# Nanobody substitutions against a TfoX N-terminal domain-containing protein

The target was a TfoX N-terminal domain-containing protein from Actinomycetota: MAYDLDLAERVRELVGGADERRMFGGLAFLVNGHMAVCVSGQGGLMVRVPAEETGALIGREHVEPMVMSGREVRGWIRVSTAGVSDTRRLRSWVDRGIAYARSLHPK

Starting nanobody, numbered sequentially along the chain: QLQLVESGGGLVQAGGSLRLSCTASGSVYSGGWFRQGPGKEREFVAYIIVSVGSTYYADSVKGRFTISRDNAKNTLYLQMNSLKSEDTAVYYCAARSKPNAEERVWGKGTRVTVSS

Structure prediction before any mutation:
């Protein structure tokens, strides 16, 4: 399996009717035509954020900048499995990704 | 599990400098420094992603503090220049050994006191 099916279902219930696409080795949820969050095949949740907010978010437990193929992927963070272990924490991160995706020009 | 030992803390005059070290028992994927001042909550100071060299700083220390690493020694450094009394705190190293590690591992801390 390329990604956590249980986490994907939990995210699906929170996003409510978003398009889904395999991206980043996992399952991306699209809002307003933009990727908002992605359920990682390596565990946890990748969340789209304004690139300038990454520094403020690094101080939070369970957060890392997203790195793929030896390069930082600007505008994305990774939240560990522990960081999305309960529904309240998961909802908070999903809502952040959705809010940013909705702030962008529709595709 | 990764083990971290901080060193380099001490008493220093305002305007002075100190360099903190954090030696890890193995390879560090990412890590950095946090601090807790008297009566305050622990706060983020600086962070580095070792493989790509990206660094992040709290606004309160930008331009004064520099995080760096020596991969051969599994050591992170925090160079602290132009120290101010508000930099007085216990400084903690925190790090991860791999990109998907669940939690940061924390050191026991090293005290920095900045006198006027």
């Amino acid at each position: 399996m390329a990604y956590d099916l249980d986490l994907a279902e939990r995210v699906r219930e929170l996003v409510g009717g978003a398009d889904e696409r395999r991206m980043f080795g996992g399952l991306a949820f699209l809002v307003n035509g933009h990727m908002a969050v992605c359920v990682s095949g390596q565990g946890g949740l990748m969340v789209r954020v304004p690139a300038e907010e990454t520094g403020a978010l690094i101080g939070r437990e369970h957060v890392e900048p997203m790195v793929m193929s030896g390069r930082e992927v600007r505008g994305w963070i990774r939240v560990s499995t522990a960081g999305v272990s309960d529904t309240r924490r998961l909802r908070s991160w999903v809502d952040r990704g959705i809010a940013y995706a909705r702030s962008l020009h529709p595709k | 599990q990764l083990q971290l030992v901080e060193s380099g803390g001490g008493l220093v005059q305002a305007g002075g400098s100190l360099r903190l070290s954090c030696t890890a028992s193995g390879s560090v994927y990412s890590g950095g420094w946090f601090r807790q001042g008297p009566g305050k909550e622990r706060e983020f100071v600086a962070y580095i992603i070792v493989s790509v060299g990206s660094t992040y700083y709290a606004d309160s220390v930008k331009g004064r503090f520099t995080i760096s690493r020596d991969n051969a020694k599994n050591t992170l450094y925090l160079q602290m220049n132009s120290l101010k009394s508000e930099d007085t705190a216990v400084y903690y190293c925190a790090a991860r050994s791999k990109p998907n590690a669940e939690e940061r591992v924390w050191g026991k801390g090293t005290r920095v006191t900045v006198s006027s």

All structures and binding outcomes here came from computation, and none was measured.

## Ile49 to Leu, Asn100 to Thr

The binder's Ile49 rested against target Pro65, and its Asn100 grazed target Gln42. With Leu and Thr in their places, the modelled interface improved, and this mutant became the running best. Leu49 reached target Glu72 as well as Pro65, while Thr100 remained peripheral. The extra packing may have helped, but neither substitution was tested alone.

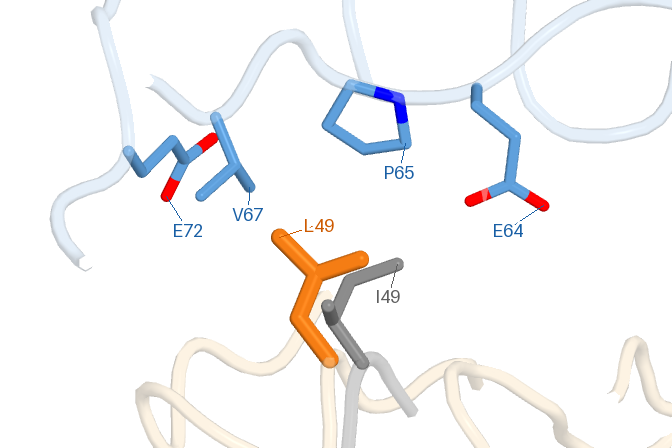
Ile49 to Leu, with the old side chain gray, the new one orange, and target Glu64, Pro65, Val67 and Glu72 blue. Here and below, any dashes link polar atoms that lie close in one sampled model; some don't hold up in repeat predictions, and the text doesn't count them.

## Tyr47 to Lys, Ser54 to His, Arg96 to Phe

Binder Tyr47 lay against target Ile58 and hydrogen-bonded to Glu64, which also formed a salt bridge with binder Arg96. Ser54 hydrogen-bonded to target Glu72. Predicted binding was greatly reduced. The mutant could not be placed reliably, perhaps because several polar contacts were disturbed at once.

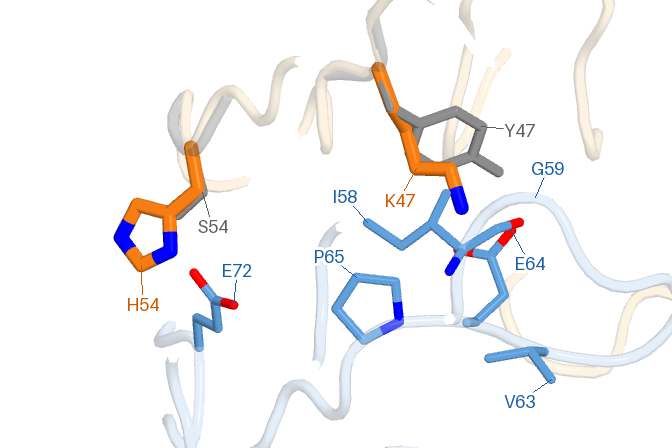
Tyr47 to Lys and Ser54 to His, overlaid on the earlier pose near target Ile58, Glu64 and Glu72.

## Arg104 to His

Arg104 donated hydrogen bonds to the target backbone at Ile58 and Val63. This single substitution brought a large predicted loss and left no trustworthy binding geometry. Histidine probably lacked the reach and the multiple donors that let arginine span those carbonyls.

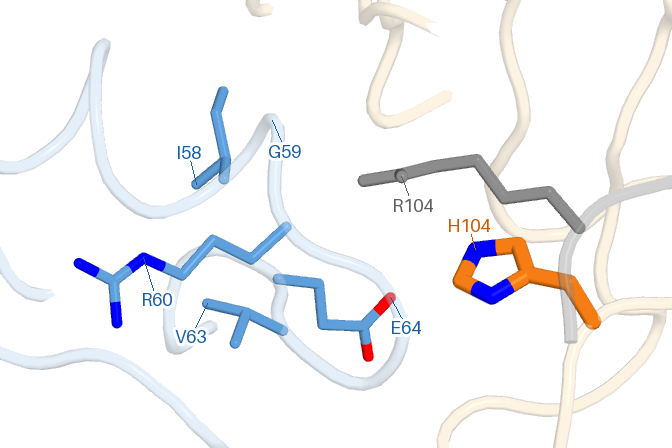
Arg104 to His beside target Ile58, Arg60 and Val63.

## Tyr56 to Phe, Arg104 to Tyr

Tyr56 covered target Thr54, Ile58 and Pro65 and hydrogen-bonded to Glu72, while binder Arg104 held the target backbone. The modelled interface deteriorated sharply, and no dependable pose emerged. Phenylalanine lacks tyrosine's hydroxyl, although losing Arg104 could have been enough by itself.

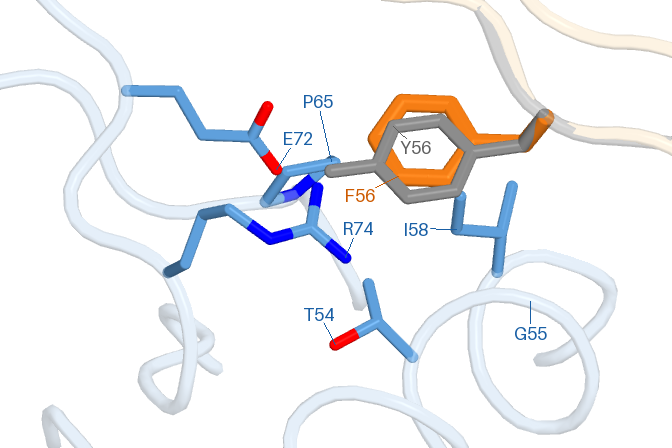
Tyr56 to Phe, superimposed on the earlier pose near target Thr54, Ile58 and Glu72.

## Arg96 to Asn, Glu103 to Arg

Arg96 paired with target Glu64 and bonded to the Val63 backbone, and binder Glu103 sat near the like-charged target Glu61. Predicted binding was essentially unchanged, so the running best stayed. Asn96 hydrogen-bonded to Glu64, and Arg103 brushed target His62. Either the salt bridge was dispensable or the substitutions offset each other.

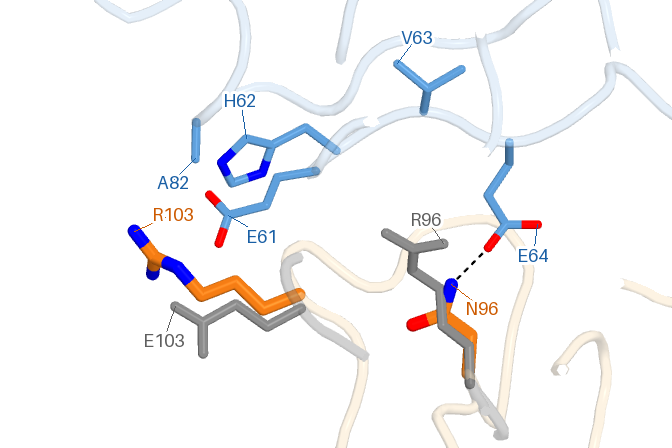
Arg96 to Asn and Glu103 to Arg near target Glu61, His62 and Glu64.

## Arg96 to Val

Arg96, the partner of target Val63 and Glu64, was next replaced alone. The substitution was predicted to stabilize the complex and was carried forward. Val96 simply packed against Glu64, while binder Tyr29 settled on target Val67 and hydrogen-bonded to the backbone of Pro65 and Val67. A compact side chain may have allowed a seating worth more than the salt bridge.

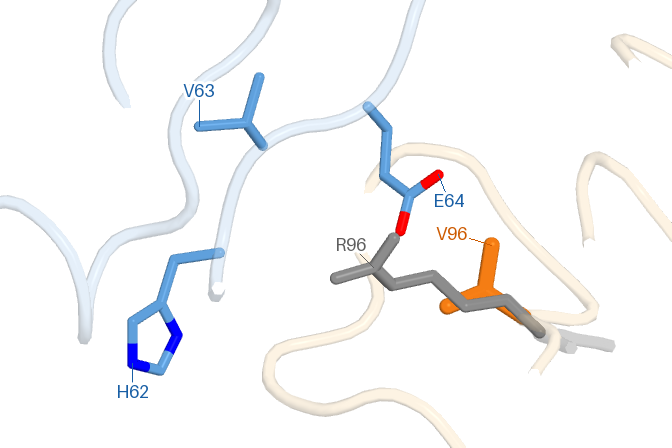
Arg96 to Val beside target His62, Val63 and Glu64.

## Leu49 to Tyr, Ser51 to Phe

Leu49 fitted against target Pro65, Val67 and Glu72, whereas binder Ser51 only skimmed Val67. The mutant was far inferior by the score. Its placement was uncertain, and two aromatic rings may have overcrowded this target loop.

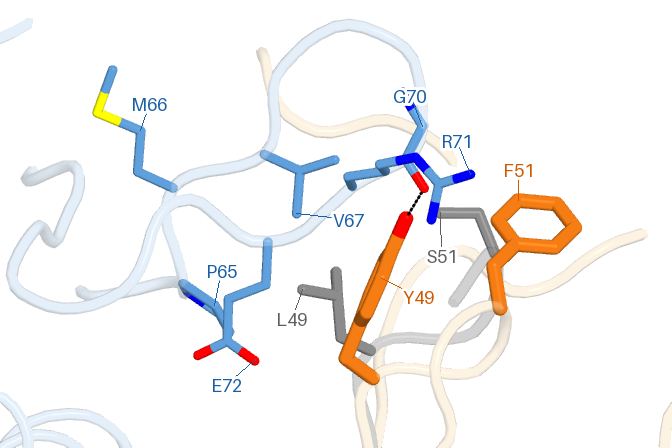
Leu49 to Tyr and Ser51 to Phe near target Pro65, Val67 and Glu72.

## Val96 to Lys

Val96 leaned on target Glu64. With lysine there, predicted binding was reduced. Lys96 restored a salt bridge to Glu64, but binder Tyr29 lost its hold on target Pro65 and Val67. As with arginine, a long cationic side chain seemed to compete with the Tyr29 contacts.

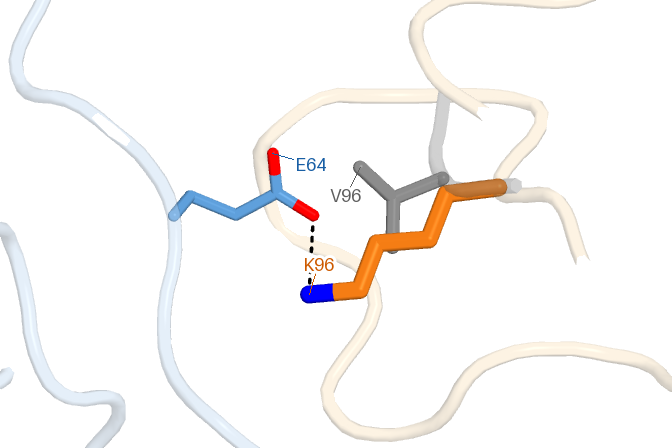
Val96 to Lys beside target Glu64.

## Tyr47 to His, Tyr56 to Leu, Arg104 to Gln

Both tyrosines covered target Ile58 and Pro65, and binder Arg104 now combined its backbone bonds with a salt bridge to target Glu64. A large predicted loss followed, with no reliable pose. The smaller replacements probably could not reproduce that packing and hydrogen bonding.

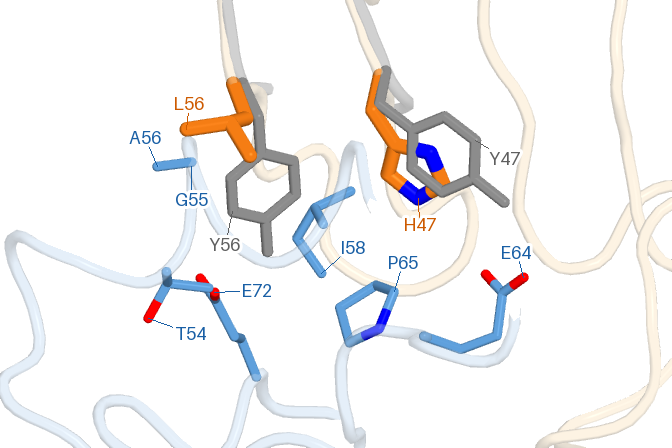
Tyr56 to Leu and Tyr47 to His, overlaid on the earlier pose near target Ile58, Glu64 and Pro65.

## Ser30 to Ala, Leu49 to Ile, Thr100 to Asn

Ser30 hydrogen-bonded to target Glu64 and touched Pro65. Leu49 met target Pro65, Val67 and Glu72, and Thr100 lay against target Gln42 and Arg78. Predicted binding was improved, making this the running best. Ala30 kept only the Pro65 contact, Ile49 kept leucine's partners, and Asn100 touched target Gly43 and hydrogen-bonded to the backbone and side chain of Thr81. Its amide plausibly contributed, though the credit could not be separated.

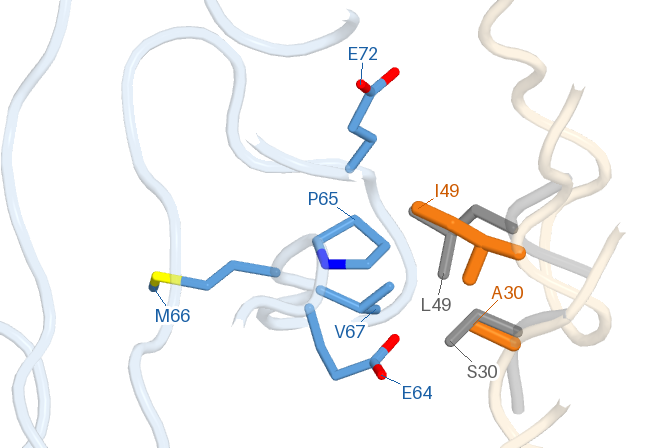
Leu49 to Ile and Ser30 to Ala near target Glu64, Pro65 and Val67.

## Tyr56 to Val, Val96 to Pro, Asn100 to Phe

Tyr56 spanned the target helix around Ile58, Val96 touched target Glu64, and Asn100 bonded to target Thr81. The combination was predicted to destabilize the complex severely. No convincing pose remained, so lost hydrogen bonds, lost ring packing and backbone strain from proline were all possible causes.

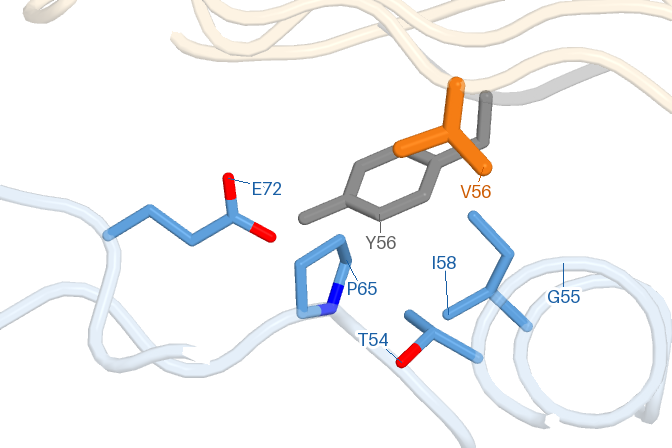
Tyr56 to Val near target Thr54, Ile58 and Glu72.

## Ala101 to Tyr

Ala101 made only glancing contact with target Ser80. The modelled interface deteriorated. Tyr101 packed against target Gln42 and Gly43 and bonded to the Gly43 backbone, but binder Asn100 lost its bonds to target Thr81. The ring apparently gained contacts at its neighbour's expense.

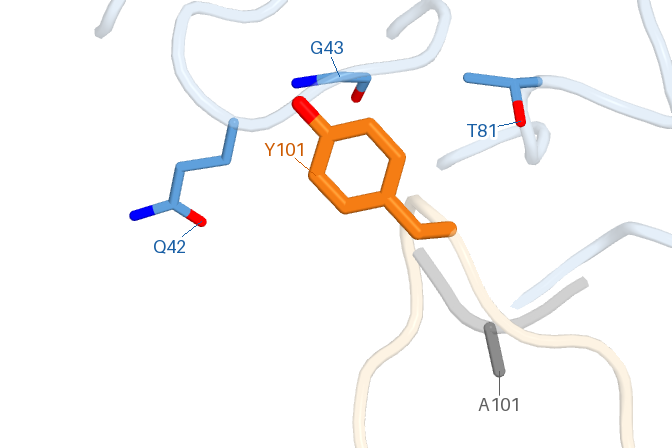
Ala101 to Tyr beside target Gln42, Gly43 and Thr81.

## Val52 to Trp, Asn100 to Thr

Val52 sat on target Val67, and Asn100 held target Thr81. Predicted binding was strongly reduced. Trp52 lay against target Gly70 and Arg71, Thr100 returned to target Gln42 and Arg78, and binder Tyr29 lost its contacts. Threonine had been tolerated earlier, making the bulky indole the likelier cause.

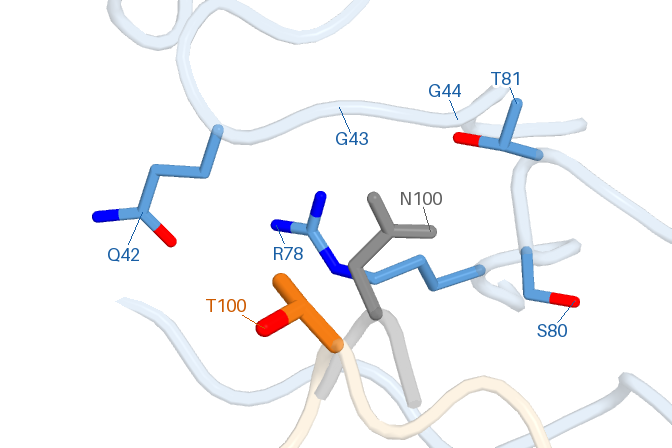
Asn100 to Thr among target Gln42, Arg78 and Thr81.

## Tyr29 to Trp, Val52 to Lys, Glu102 to Tyr

Tyr29 and Val52 both touched target Val67, and binder Glu102 made a backbone hydrogen bond with target His62. The result was a large predicted loss. Trp29 still met Val67 but made no backbone bonds, Lys52 approached the positive target Arg71, and Tyr102 made only marginal contacts. Lost bonds and repulsion may both have mattered.

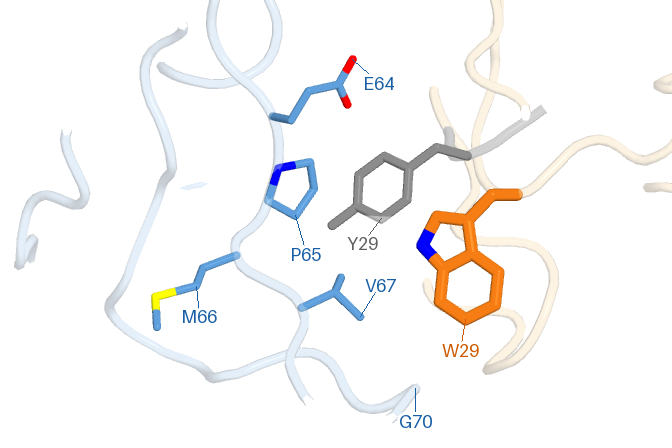
Tyr29 to Trp beside target Pro65 and Val67.

## Tyr47 to Lys, Tyr56 to Thr, Asn100 to Gln

The original residues hydrogen-bonded to target Glu64, Glu72 and Thr81, respectively. By the score, this mutant was far inferior to the running best. It had no credible docking arrangement, probably reflecting the removal of both rings from target Ile58 and Pro65.

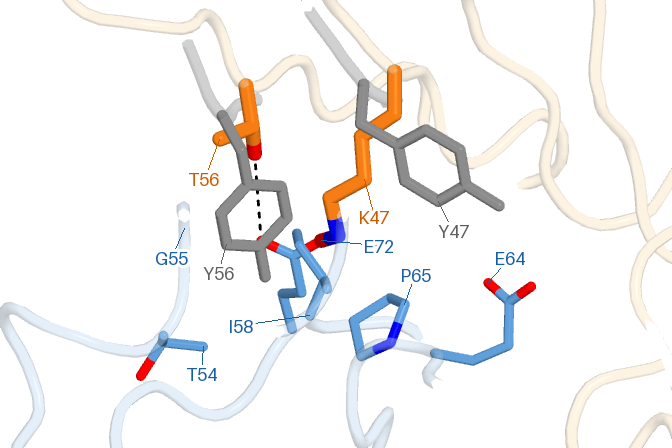
Tyr47 to Lys and Tyr56 to Thr near target Ile58, Glu64, Pro65 and Glu72.

## Ala30 to Ile, Val52 to Arg

Ala30 touched target Pro65, and Val52 touched target Val67. Enlarging both was predicted to destabilize the complex. Ile30 additionally reached Val67, Arg52 lay against target Gly70 and Arg71, and binder Tyr29 lost its backbone bonds. Crowding beside Tyr29 or repulsion between the arginines could explain the result.

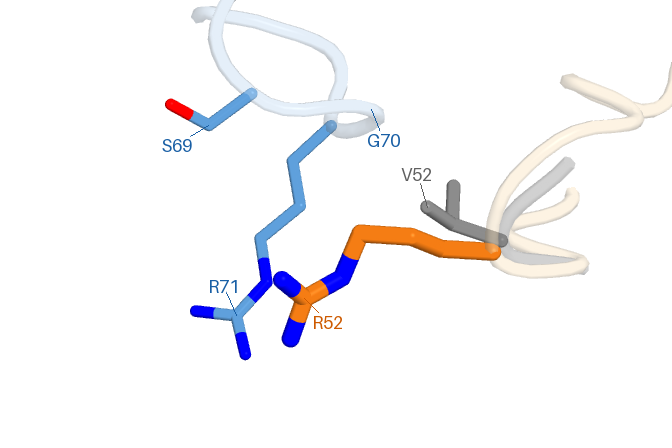
Val52 to Arg near target Gly70 and Arg71, with the old binder overlaid on the new pose.

## Tyr29 to Met, Tyr56 to His

Tyr29 bonded to the target backbone at Pro65 and Val67, while Tyr56 covered target Thr54, Gly55, Ile58 and Pro65. Predicted binding was reduced. Met29 found no lasting contact, and His56 kept the hydrogen bond to target Glu72 but left Gly55 and Pro65. Histidine seemed to fill part of tyrosine's role.

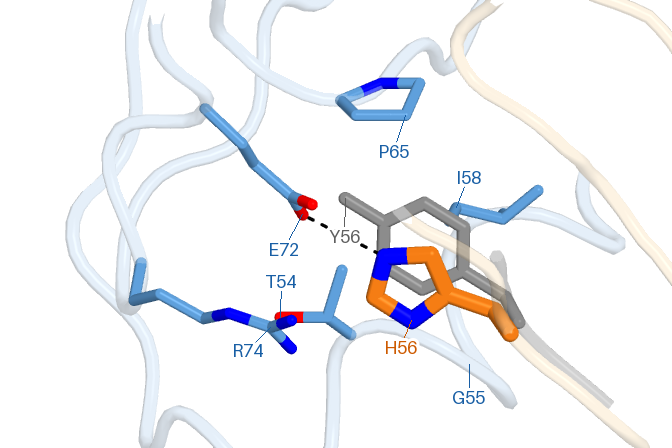
Tyr56 to His near target Thr54, Ile58 and Glu72.

## Ala30 to Ser, Val96 to Lys, Glu103 to Ser

Ala30 and Val96 rested on target Pro65 and Glu64, respectively, and binder Glu103 had no stable partner. The modelled interface deteriorated greatly. Ser30 and Lys96 both made polar contacts with Glu64, and Ser103 grazed target Glu61. Binder Tyr29 disengaged, as with Lys96 alone, which probably explained part of the loss.

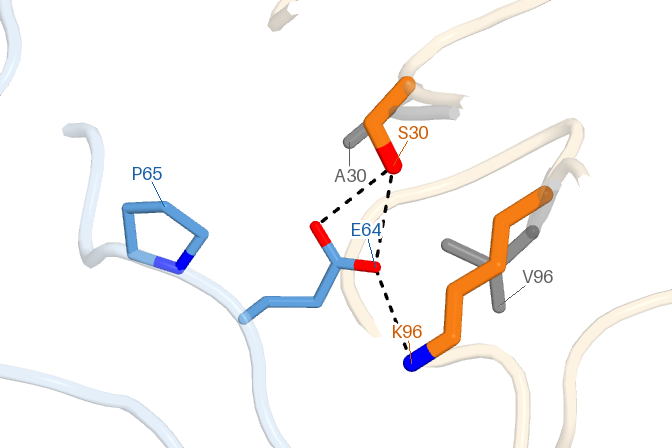
Val96 to Lys and Ala30 to Ser beside target Glu64 and Pro65.

## Tyr29 to Val, Ser51 to Met, Asn100 to Ser

Tyr29 gripped the target loop at Pro65 and Val67, Ser51 skimmed that loop, and Asn100 bonded to target Thr81. The predicted loss was large. Val29 had no persistent contact, Met51 brushed target Gly70, and Ser100 touched target Gln42. The shorter side chains at 29 and 100 likely could not reach the former hydrogen-bond partners.

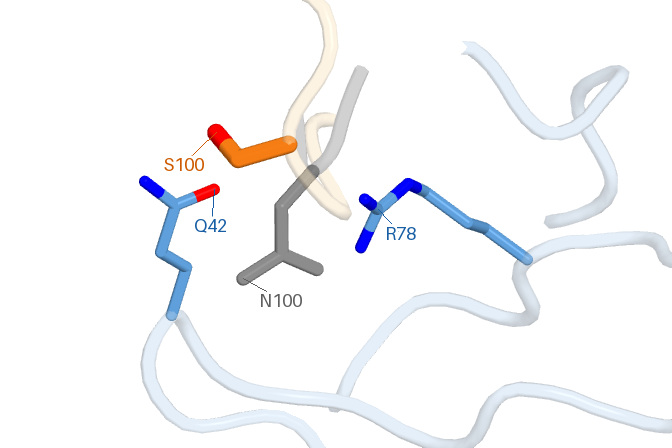
Asn100 to Ser near target Gln42 and Arg78, with the old binder overlaid on the new pose.

## The final design and what the predictions favor

The overall best was the mutant made by Ser30 to Ala, Leu49 to Ile and Thr100 to Asn. Positions 49 and 100 had thus reverted, leaving Ser30 to Ala and Arg96 to Val as the only differences from the start. It was far superior to the start by the score, with a confidently predicted interface.

Final sequence: QLQLVESGGGLVQAGGSLRLSCTASGSVYAGGWFRQGPGKEREFVAYIIVSVGSTYYADSVKGRFTISRDNAKNTLYLQMNSLKSEDTAVYYCAAVSKPNAEERVWGKGTRVTVSS

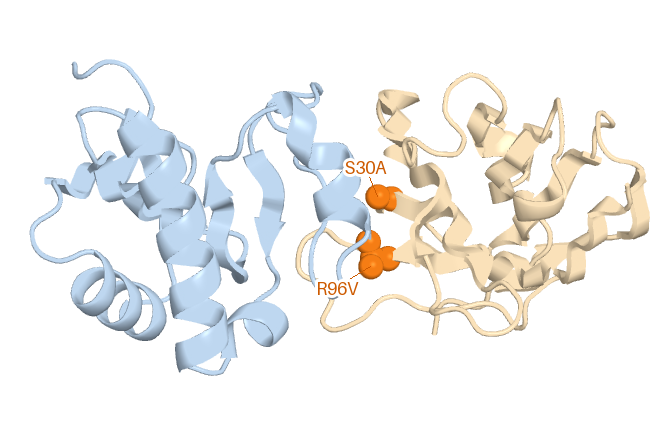
The final complex, with the target pale blue, the binder pale orange and side chains differing from the start as orange spheres.

The predictions favored tyrosines at binder positions 47 and 56, covering target Ile58 and Pro65 while hydrogen-bonding to Glu64 and Glu72. They also favored Arg104 against the target backbone, a preference isolated by a single substitution. Binder Tyr29 and Asn100 added hydrogen bonds to the target's Pro65 loop and Thr81, respectively.

Around these anchors, compact nonpolar binder residues fared best: Ala30, Ile49, Val52, Val96 and Ala101. The predictions argued against long cations at 96 and a large ring at 101. From combined substitutions only, they also disfavored bulk at 49, 51 and 52 and positive charge near target Arg71. An added contact was generally a poor trade when it cost the hydrogen bonds of binder Tyr29 or Asn100.